# A minibinder on the strands and loops of an SRPBCC protein

The target was an SRPBCC family protein from Paraflavitalea, or possibly one domain of it.

Target sequence: MEKTITKSIEINTSAAKVWNALINPNLIPQYLPGVEVVSDWKPGSSVQYIHREGGMEIIDKGIVLDAVSPHLLRHTYWTPYSGLEDLPDNYTTITMSLKETNNKTVLTIQQTNFRSEDWWRNSMAGWEDVLVTIKRIIEATSAVG

Starting minibinder, 63 residues: MEKEIEYIVHLGKGVEITLYLTEKESEVLFEFLEEEGVTIDEYFRSQKDFKGALKEILKAAEQ

Backbone model:
């Protein structure tokens, strides 16, 4: 039985600005410190999240499934931290949806097909932190402070 | 460049992570592994937190 994650956060900005924060290699390290993203974000292409810290490099991998700016970004995702073999059946699917209303955007993430309870549990805590950080960074660059 | 040495750590089942260590950091790590009686692969396979485990070992290099 695989487990899932669904989380939402409202960000006081346009969907286009949230989209940029999700895909832009210059912005991603601000909410994922030490992480370089490598992808052209075309369906079928690879995506890699390369973590570098303290003399260690860990590469999380995925395949882009959908990239419909600025509404939907969907890709598969696996990490060496999963404890699972690097095989397609062990990849989760991450779906990020953006809905803009009155210059506020709700970012909803869903991650499905977890084959490890520990991975699911750790990912849930990770998403909570990441979503709050994304919101803080985007809203700070909107010159409200 | 010669500032860091690359080590590929095999976690089993085709899963790998990579270390980039200076010569001094490498000496600290391999001395620790020798004292523990394990290979680099064996050690990191047993760890839940790869980054934290390496960080703890390399603290000795700061002295």
């Amino acid at each position: 039985m695989e487990k899932t994650i669904t989380k939402s956060i409202e960000i006081n900005t346009s969907a286009a600005k949230v989209w940029n924060a999700l895909i832009n290699p210059n912005l991603i390290p601000q909410y994922l410190p030490g992480v370089e993203v490598v992808s052209d974000w075309k369906p079928g292409s690879s995506v890699q999240y390369i973590h570098r810290e303290g003399g260690m490099e860990i590469i999380d991998k995925g395949i882009v499934l959908d990239a419909v700016s600025p509404h939907l970004l969907r890709h598969t995702y696996w990490t060496p931290y999963s404890g699972l073999e690097d095989l397609p059946d062990n990849y989760t699917t991450i779906t990020m949806s953006l809905k803009e209303t009155n210059n506020k955007t709700v970012l909803t993430i869903q991650q499905t097909n977890f084959r490890s309870e520990d991975w699911w549990r750790n990912s849930m805590a990770g998403w909570e932190d990441v979503l709050v950080t994304i919101k803080r960074i985007i809203e700070a660059t909107s010159a409200v402070g | 460049m010669e500032k860091e040495i690359e080590y590929i750590v095999h976690l089993g089942k085709g899963v790998e992570i990579t270390l980039y260590l200076t010569e001094k950091e490498s000496e600290v790590l391999f001395e620790f592994l020798e004292e523990e009686g394990v290979t680099i692969d064996e050690y990191f396979r047993s760890q839940k937190d790869f980054k934290g485990a390496l960080k703890e070992i390399l603290k000795a290099a700061e002295q």

The site on the target combined a strand segment from His51 to Ile58, which turned at Gly54 and Gly55, with a neighboring stretch from Trp78 to Asp86. All structures and effects described here were computed, and none was confirmed by experiment.

The binder's second strand formed backbone hydrogen bonds with the target, from Thr18 to target Glu57 and from Tyr20 to target Gly55. Its side chains and those of the second and third helices gathered around target Met56. Each trial altered the best design so far and was judged against it.

## The paired strand and its neighbors

Trial 1 put tyrosine in place of the binder's Thr18, threonine in place of Leu19 and isoleucine in place of Lys51. The set was predicted to be severely damaging. Leu19 and Lys51 had both rested against target Met56, and Lys51 had also formed a salt bridge with target Glu53. The variant had no reliable placement on the target, so its contacts could not be read, nor the blame divided.

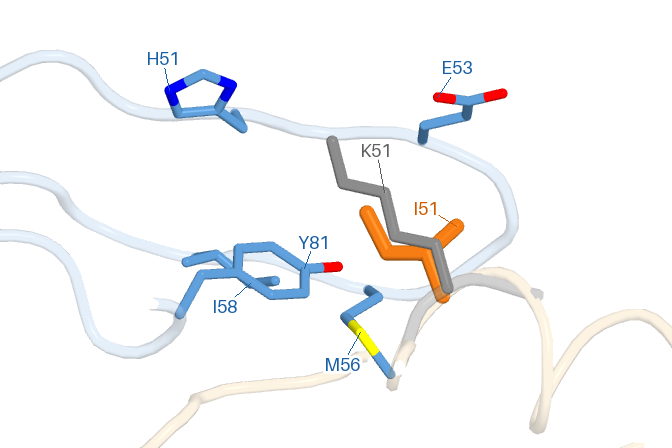
Isoleucine in place of binder Lys51, overlaid on the earlier pose near target Glu53, Met56 and Tyr81, with the old side chain gray, the new one orange and target residues blue. Each close-up shows one of several predicted models, with close polar atoms joined by dashes; some don't hold up in repeat predictions, and the text doesn't count them.

Trial 2 introduced tyrosine in place of the binder's Phe44, alanine in place of Phe50 and glutamine in place of Leu54, and was predicted to be very damaging. All the original side chains had touched target Met56, with Phe50 also reaching target Ile58, Pro80 and Tyr81. Shrinking one and adding polarity to the others probably spoiled the nonpolar cover over the methionine.

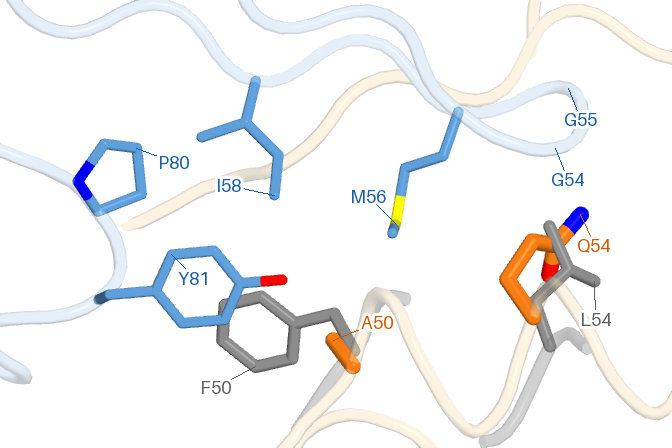
Alanine in place of binder Phe50 and glutamine in place of Leu54, near target Met56, Ile58, Pro80 and Tyr81.

In trial 3, the binder received tyrosine in place of Glu16, asparagine in place of Thr18 and tyrosine in place of Leu19. The prediction was severely damaging. Glu16 had only grazed target Pro80, but its companions had paired with target Glu57 and leaned on target Met56. Asparagine suits strands less well than threonine, and tyrosine may have crowded the leucine's space, though no dependable pose confirmed either idea.

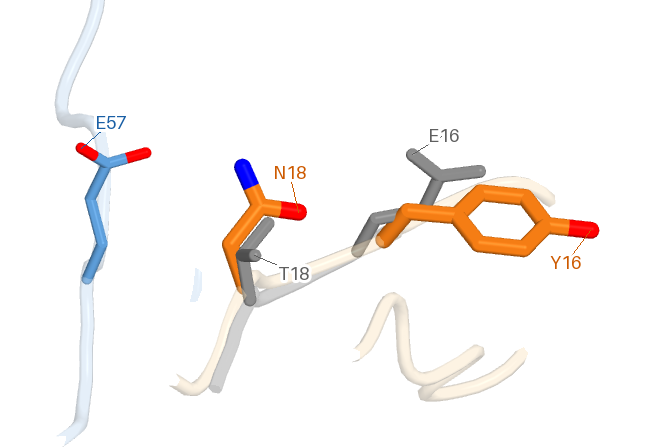
Tyrosine in place of binder Glu16 and asparagine in place of Thr18, overlaid on the earlier pose beside target Glu57.

## The helical face and target Met56

Trial 4 made one change, isoleucine in place of the binder's Leu54, which was predicted to be highly damaging. The leucine had lain against target Met56, and its isomer left the binding arrangement uncertain. Isoleucine branches closer to the backbone and is less suited to a helix, suggesting that shape mattered here beyond hydrophobicity.

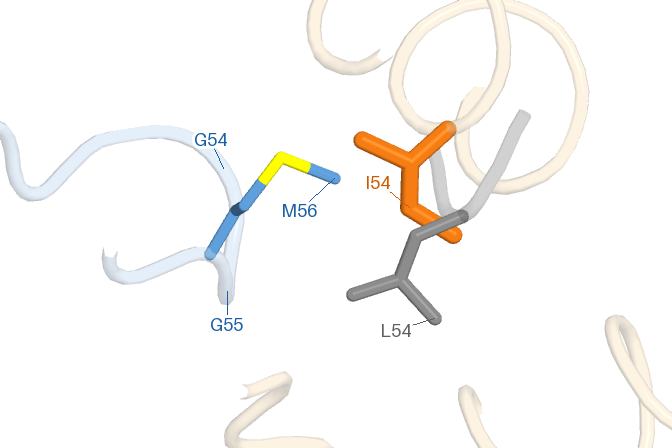
Isoleucine in place of binder Leu54, near target Gly54, Gly55 and Met56.

Histidine in place of the binder's Leu11 and leucine in place of Phe50 made up trial 5, a pair predicted to be severely damaging. Leu11 had just brushed target Pro80, whereas Phe50 had spanned the patch from target Met56 to Tyr81. Leucine may have covered that patch less well than a ring, but the polar histidine could equally have disturbed the binder's own packing.

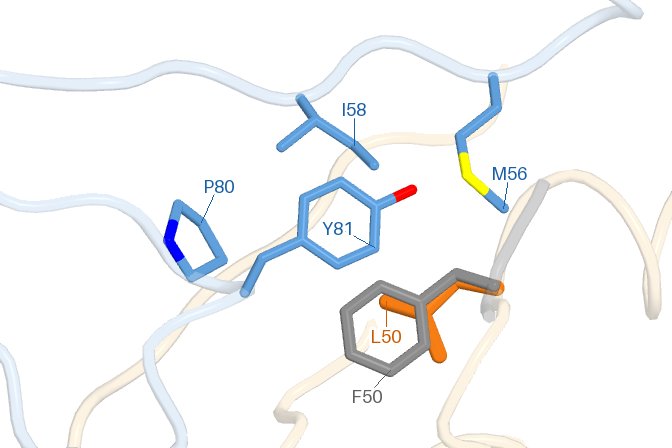
Leucine in place of binder Phe50, near target Met56, Ile58, Pro80 and Tyr81.

Trial 6 combined phenylalanine in place of the binder's Leu11, proline in place of Phe44 and histidine in place of Lys51. These too were predicted to be very damaging. Positions 44 and 51 had both met target Met56, and no convincing complex remained. Proline interrupts a helix's backbone hydrogen bonding, making it a plausible but unisolated cause.

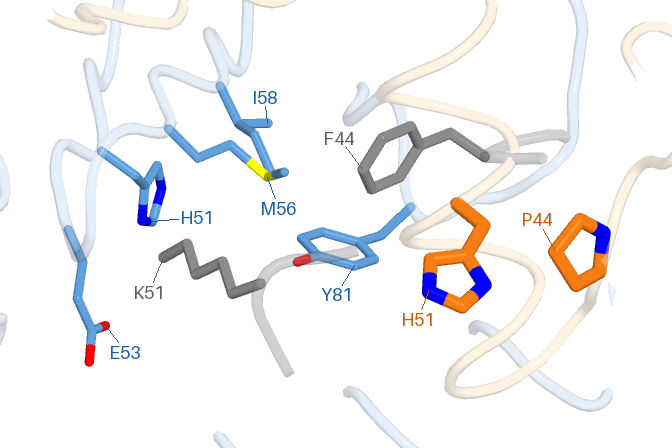
Histidine in place of binder Lys51 and proline in place of Phe44, overlaid on the earlier pose near target Glu53, Met56 and Tyr81.

For trial 7, the binder carried isoleucine in place of Thr18, valine in place of Leu21 and phenylalanine in place of Leu54. The result was predicted to be plainly damaging. Thr18 had bonded to target Glu57, and Leu21 had skimmed target Gly55. A rigid ring at position 54 may have fitted poorly against target Met56, although the variant's placement was too uncertain to tell.

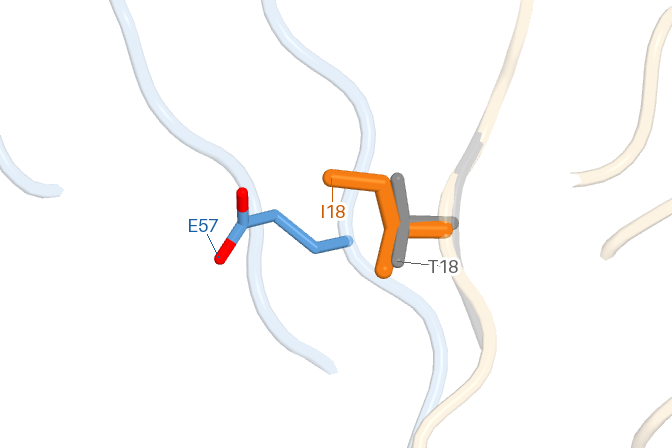
Isoleucine in place of binder Thr18, beside target Glu57.

Trial 8 set glutamate in place of the binder's Leu19, glutamine in place of Lys51 and tyrosine in place of Leu54, and was predicted to be severely damaging. Each original residue had adjoined target Met56. Burying a carboxylate against a nonpolar side chain is costly, which may have contributed alongside the lost lysine charge and the bulkier tyrosine.

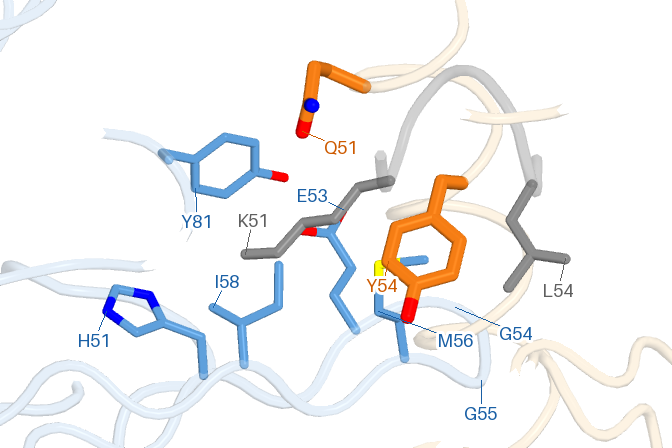
Glutamine in place of binder Lys51 and tyrosine in place of Leu54, overlaid on the earlier pose near target Glu53, Gly55 and Met56.

Trial 9 tested asparagine in place of the binder's Phe44. Alone, it was predicted to be highly damaging. The ring had contacted target Met56, and no trustworthy pose survived its removal. Aromatic rings associate well with methionine sulfur, so a small polar amide presumably gave up that packing and perhaps some support for the binder's core.

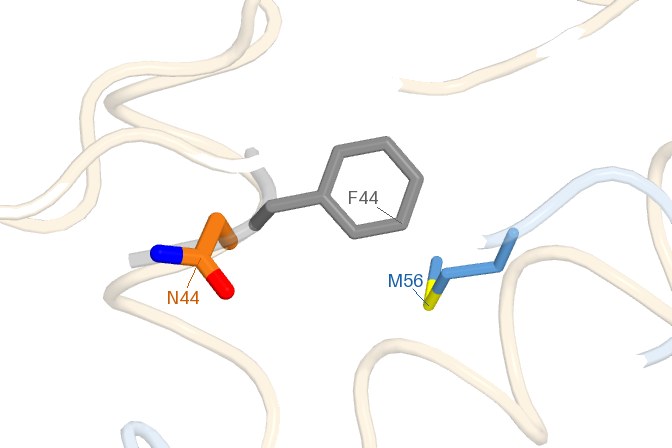
Asparagine in place of binder Phe44, beside target Met56.

Trial 10 placed methionine in place of the binder's Lys51. This was predicted to be plainly advantageous and was carried forward. The salt bridge to target Glu53 disappeared, but the methionine packed against that residue, kept the contact with target Met56 and the backbone hydrogen bond to target Tyr81, and newly reached target His51 and Ile58. Broader packing by a flexible, uncharged chain apparently outweighed the ion pair.

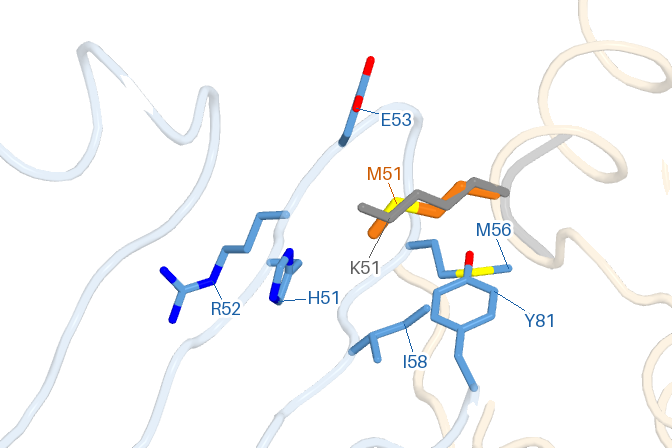
Methionine in place of binder Lys51, among target His51, Arg52, Glu53, Met56, Ile58 and Tyr81.

Trial 11 brought aspartate in place of the binder's Glu31, threonine in place of Asp41 and proline in place of Met51, a combination predicted to be severely damaging. Neither acidic residue had touched the target consistently. Suspicion therefore fell on the proline, which removed the methionine's reach and could have distorted the third helix, though it was not tested alone.

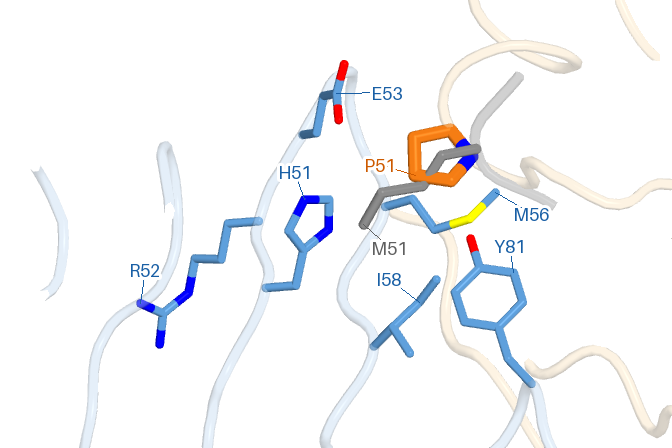
Proline in place of binder Met51, near target His51, Glu53, Met56, Ile58 and Tyr81.

## The strands and the flanking surfaces

Trial 12 examined valine in place of the binder's Leu21 by itself, and it was predicted to be plainly damaging. Both side chains made only glancing contact with target Gly55, and binder Leu54 even gained packing against that glycine. The contacts did not explain the decline.

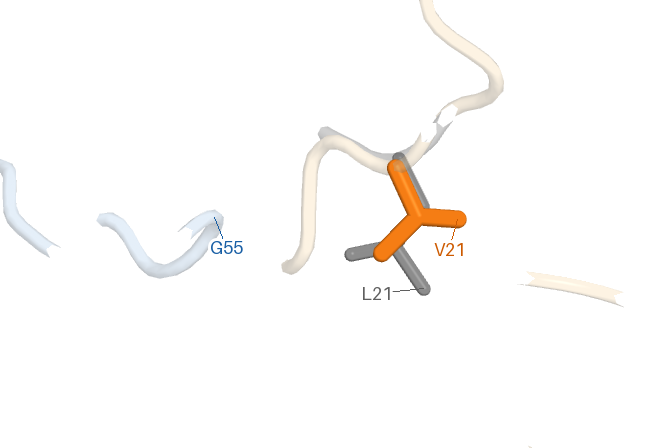
Valine in place of binder Leu21, beside target Gly55.

Trial 13 paired leucine in place of the binder's Gly12 with lysine in place of Glu36. The pair was predicted to be plainly advantageous, and both changes were kept. Glycine had made no lasting contact, whereas leucine settled against target Gly83 and Leu84. Packing on target Glu85 also passed from binder Lys13 to Val15. Position 36 stayed clear of the target, so the new nonpolar contact was the likelier, though unproven, source of the gain.

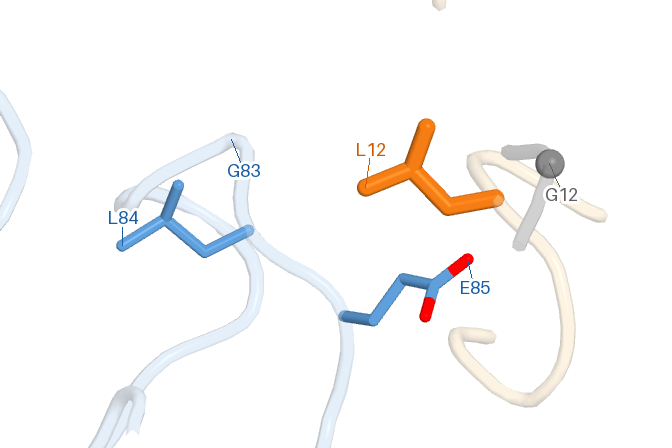
Leucine in place of binder Gly12, near target Gly83, Leu84 and Glu85.

In trial 14, threonine in place of the binder's Leu12, valine in place of Thr18 and leucine in place of Lys55 were together predicted to be very damaging. The shorter threonine may have lost the contact with target Gly83 and Leu84. However, Thr18 had paired with target Glu57, and even Lys55, which lacked a regular target partner, could have supported the fold.

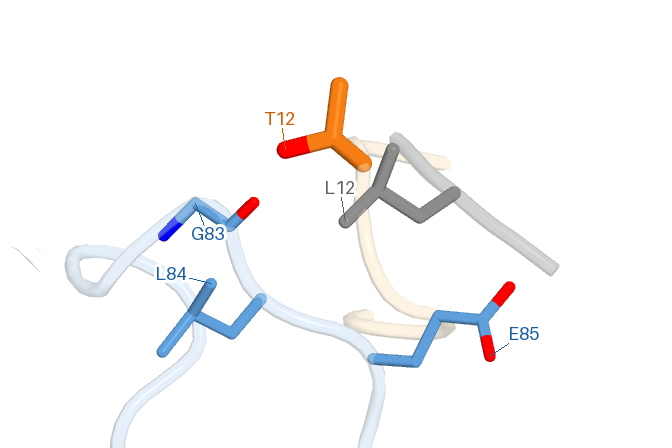
Threonine in place of binder Leu12, overlaid on the earlier pose near target Gly83, Leu84 and Glu85.

Trial 15 used glutamate in place of the binder's His10. It was predicted to be tolerated, with no appreciable difference, and was not adopted. Neither residue engaged the target steadily, which fitted the neutral result, although binder Phe50 lost its packing against target Pro80.

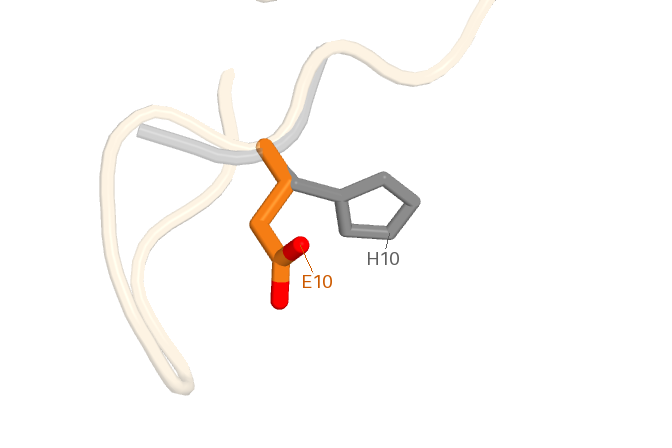
Glutamate in place of binder His10, with no target residue near enough to be drawn.

Trial 16 joined arginine in place of the binder's Lys13, methionine in place of Ile17 and serine in place of Thr18. The trio was predicted to be severely damaging. Lys13 by then scarcely met target Glu85, but Ile17 had bridged target Met56, Ile58 and Pro80. Losing adjacent beta-branched residues, which favor strands, may have loosened the pairing with target Glu57; the modelled complex was too doubtful to show it.

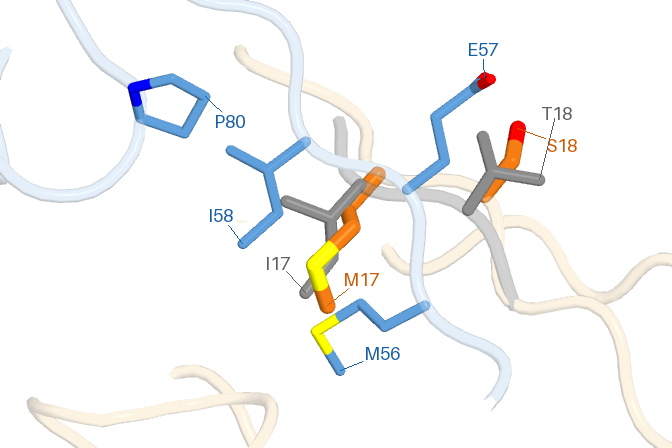
Methionine in place of binder Ile17 and serine in place of Thr18, overlaid on the earlier pose near target Met56, Glu57, Ile58 and Pro80.

Trial 17 put lysine in place of the binder's Glu4, tyrosine in place of Phe50 and histidine in place of Glu62. These were predicted to be plainly advantageous, and all were retained. Tyrosine preserved the ring's packing on target Met56, Ile58 and Tyr81, but lacked the Pro80 contact and a backbone hydrogen bond to Tyr81 that Phe50 had made. The other positions remained off the interface. Removing negative charge might have suited a site bearing acidic residues, but the contacts did not account for the improvement.

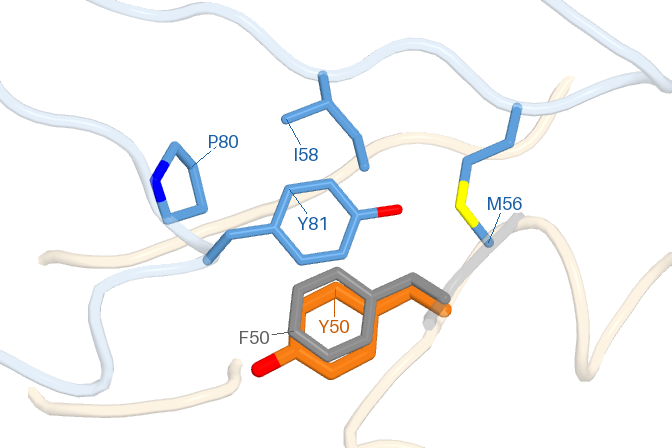
Tyrosine in place of binder Phe50, near target Met56, Ile58, Pro80 and Tyr81.

## The whole interface

The best design overall came from trial 17 and differed from the start at Lys4, Leu12, Lys36, Tyr50, Met51 and His62. It was predicted to be far better than the starting binder, with a confidently modelled interface.

Final sequence: MEKKIEYIVHLLKGVEITLYLTEKESEVLFEFLEEKGVTIDEYFRSQKDYMGALKEILKAAHQ

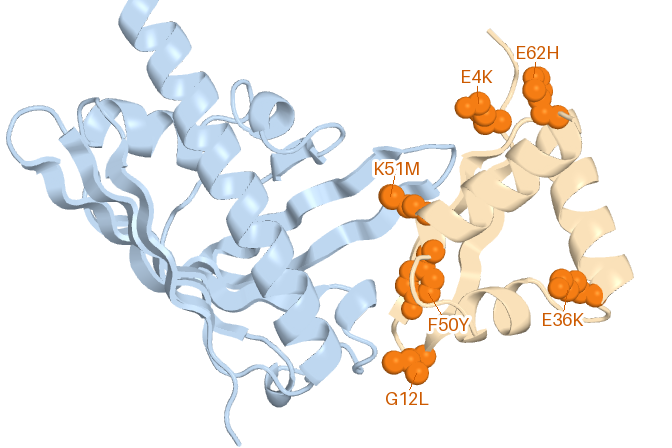
The final complex, with the target pale blue, the binder pale orange and side chains that differ from the start as orange spheres.

The predictions favored a largely nonpolar enclosure for target Met56, built from binder Ile17, Leu19, Phe44, Tyr50, Met51 and Leu54. Single changes gave the firmest evidence: phenylalanine over asparagine at position 44, leucine over isoleucine at 54, methionine over lysine at 51, and, beside target Gly55, leucine over valine at 21.

They also favored keeping binder Thr18 and Tyr20 paired with the target's backbone, an aromatic ring at position 50 against target Ile58 and Tyr81, and binder Leu12 and Val15 against the stretch from target Trp78 to Glu85. These preferences rested on grouped changes or modelled contacts alone. What the predictions counselled against was smaller or charged side chains around target Met56, prolines in the contacting helices, and the assumption that a chemically similar residue would fit equally well.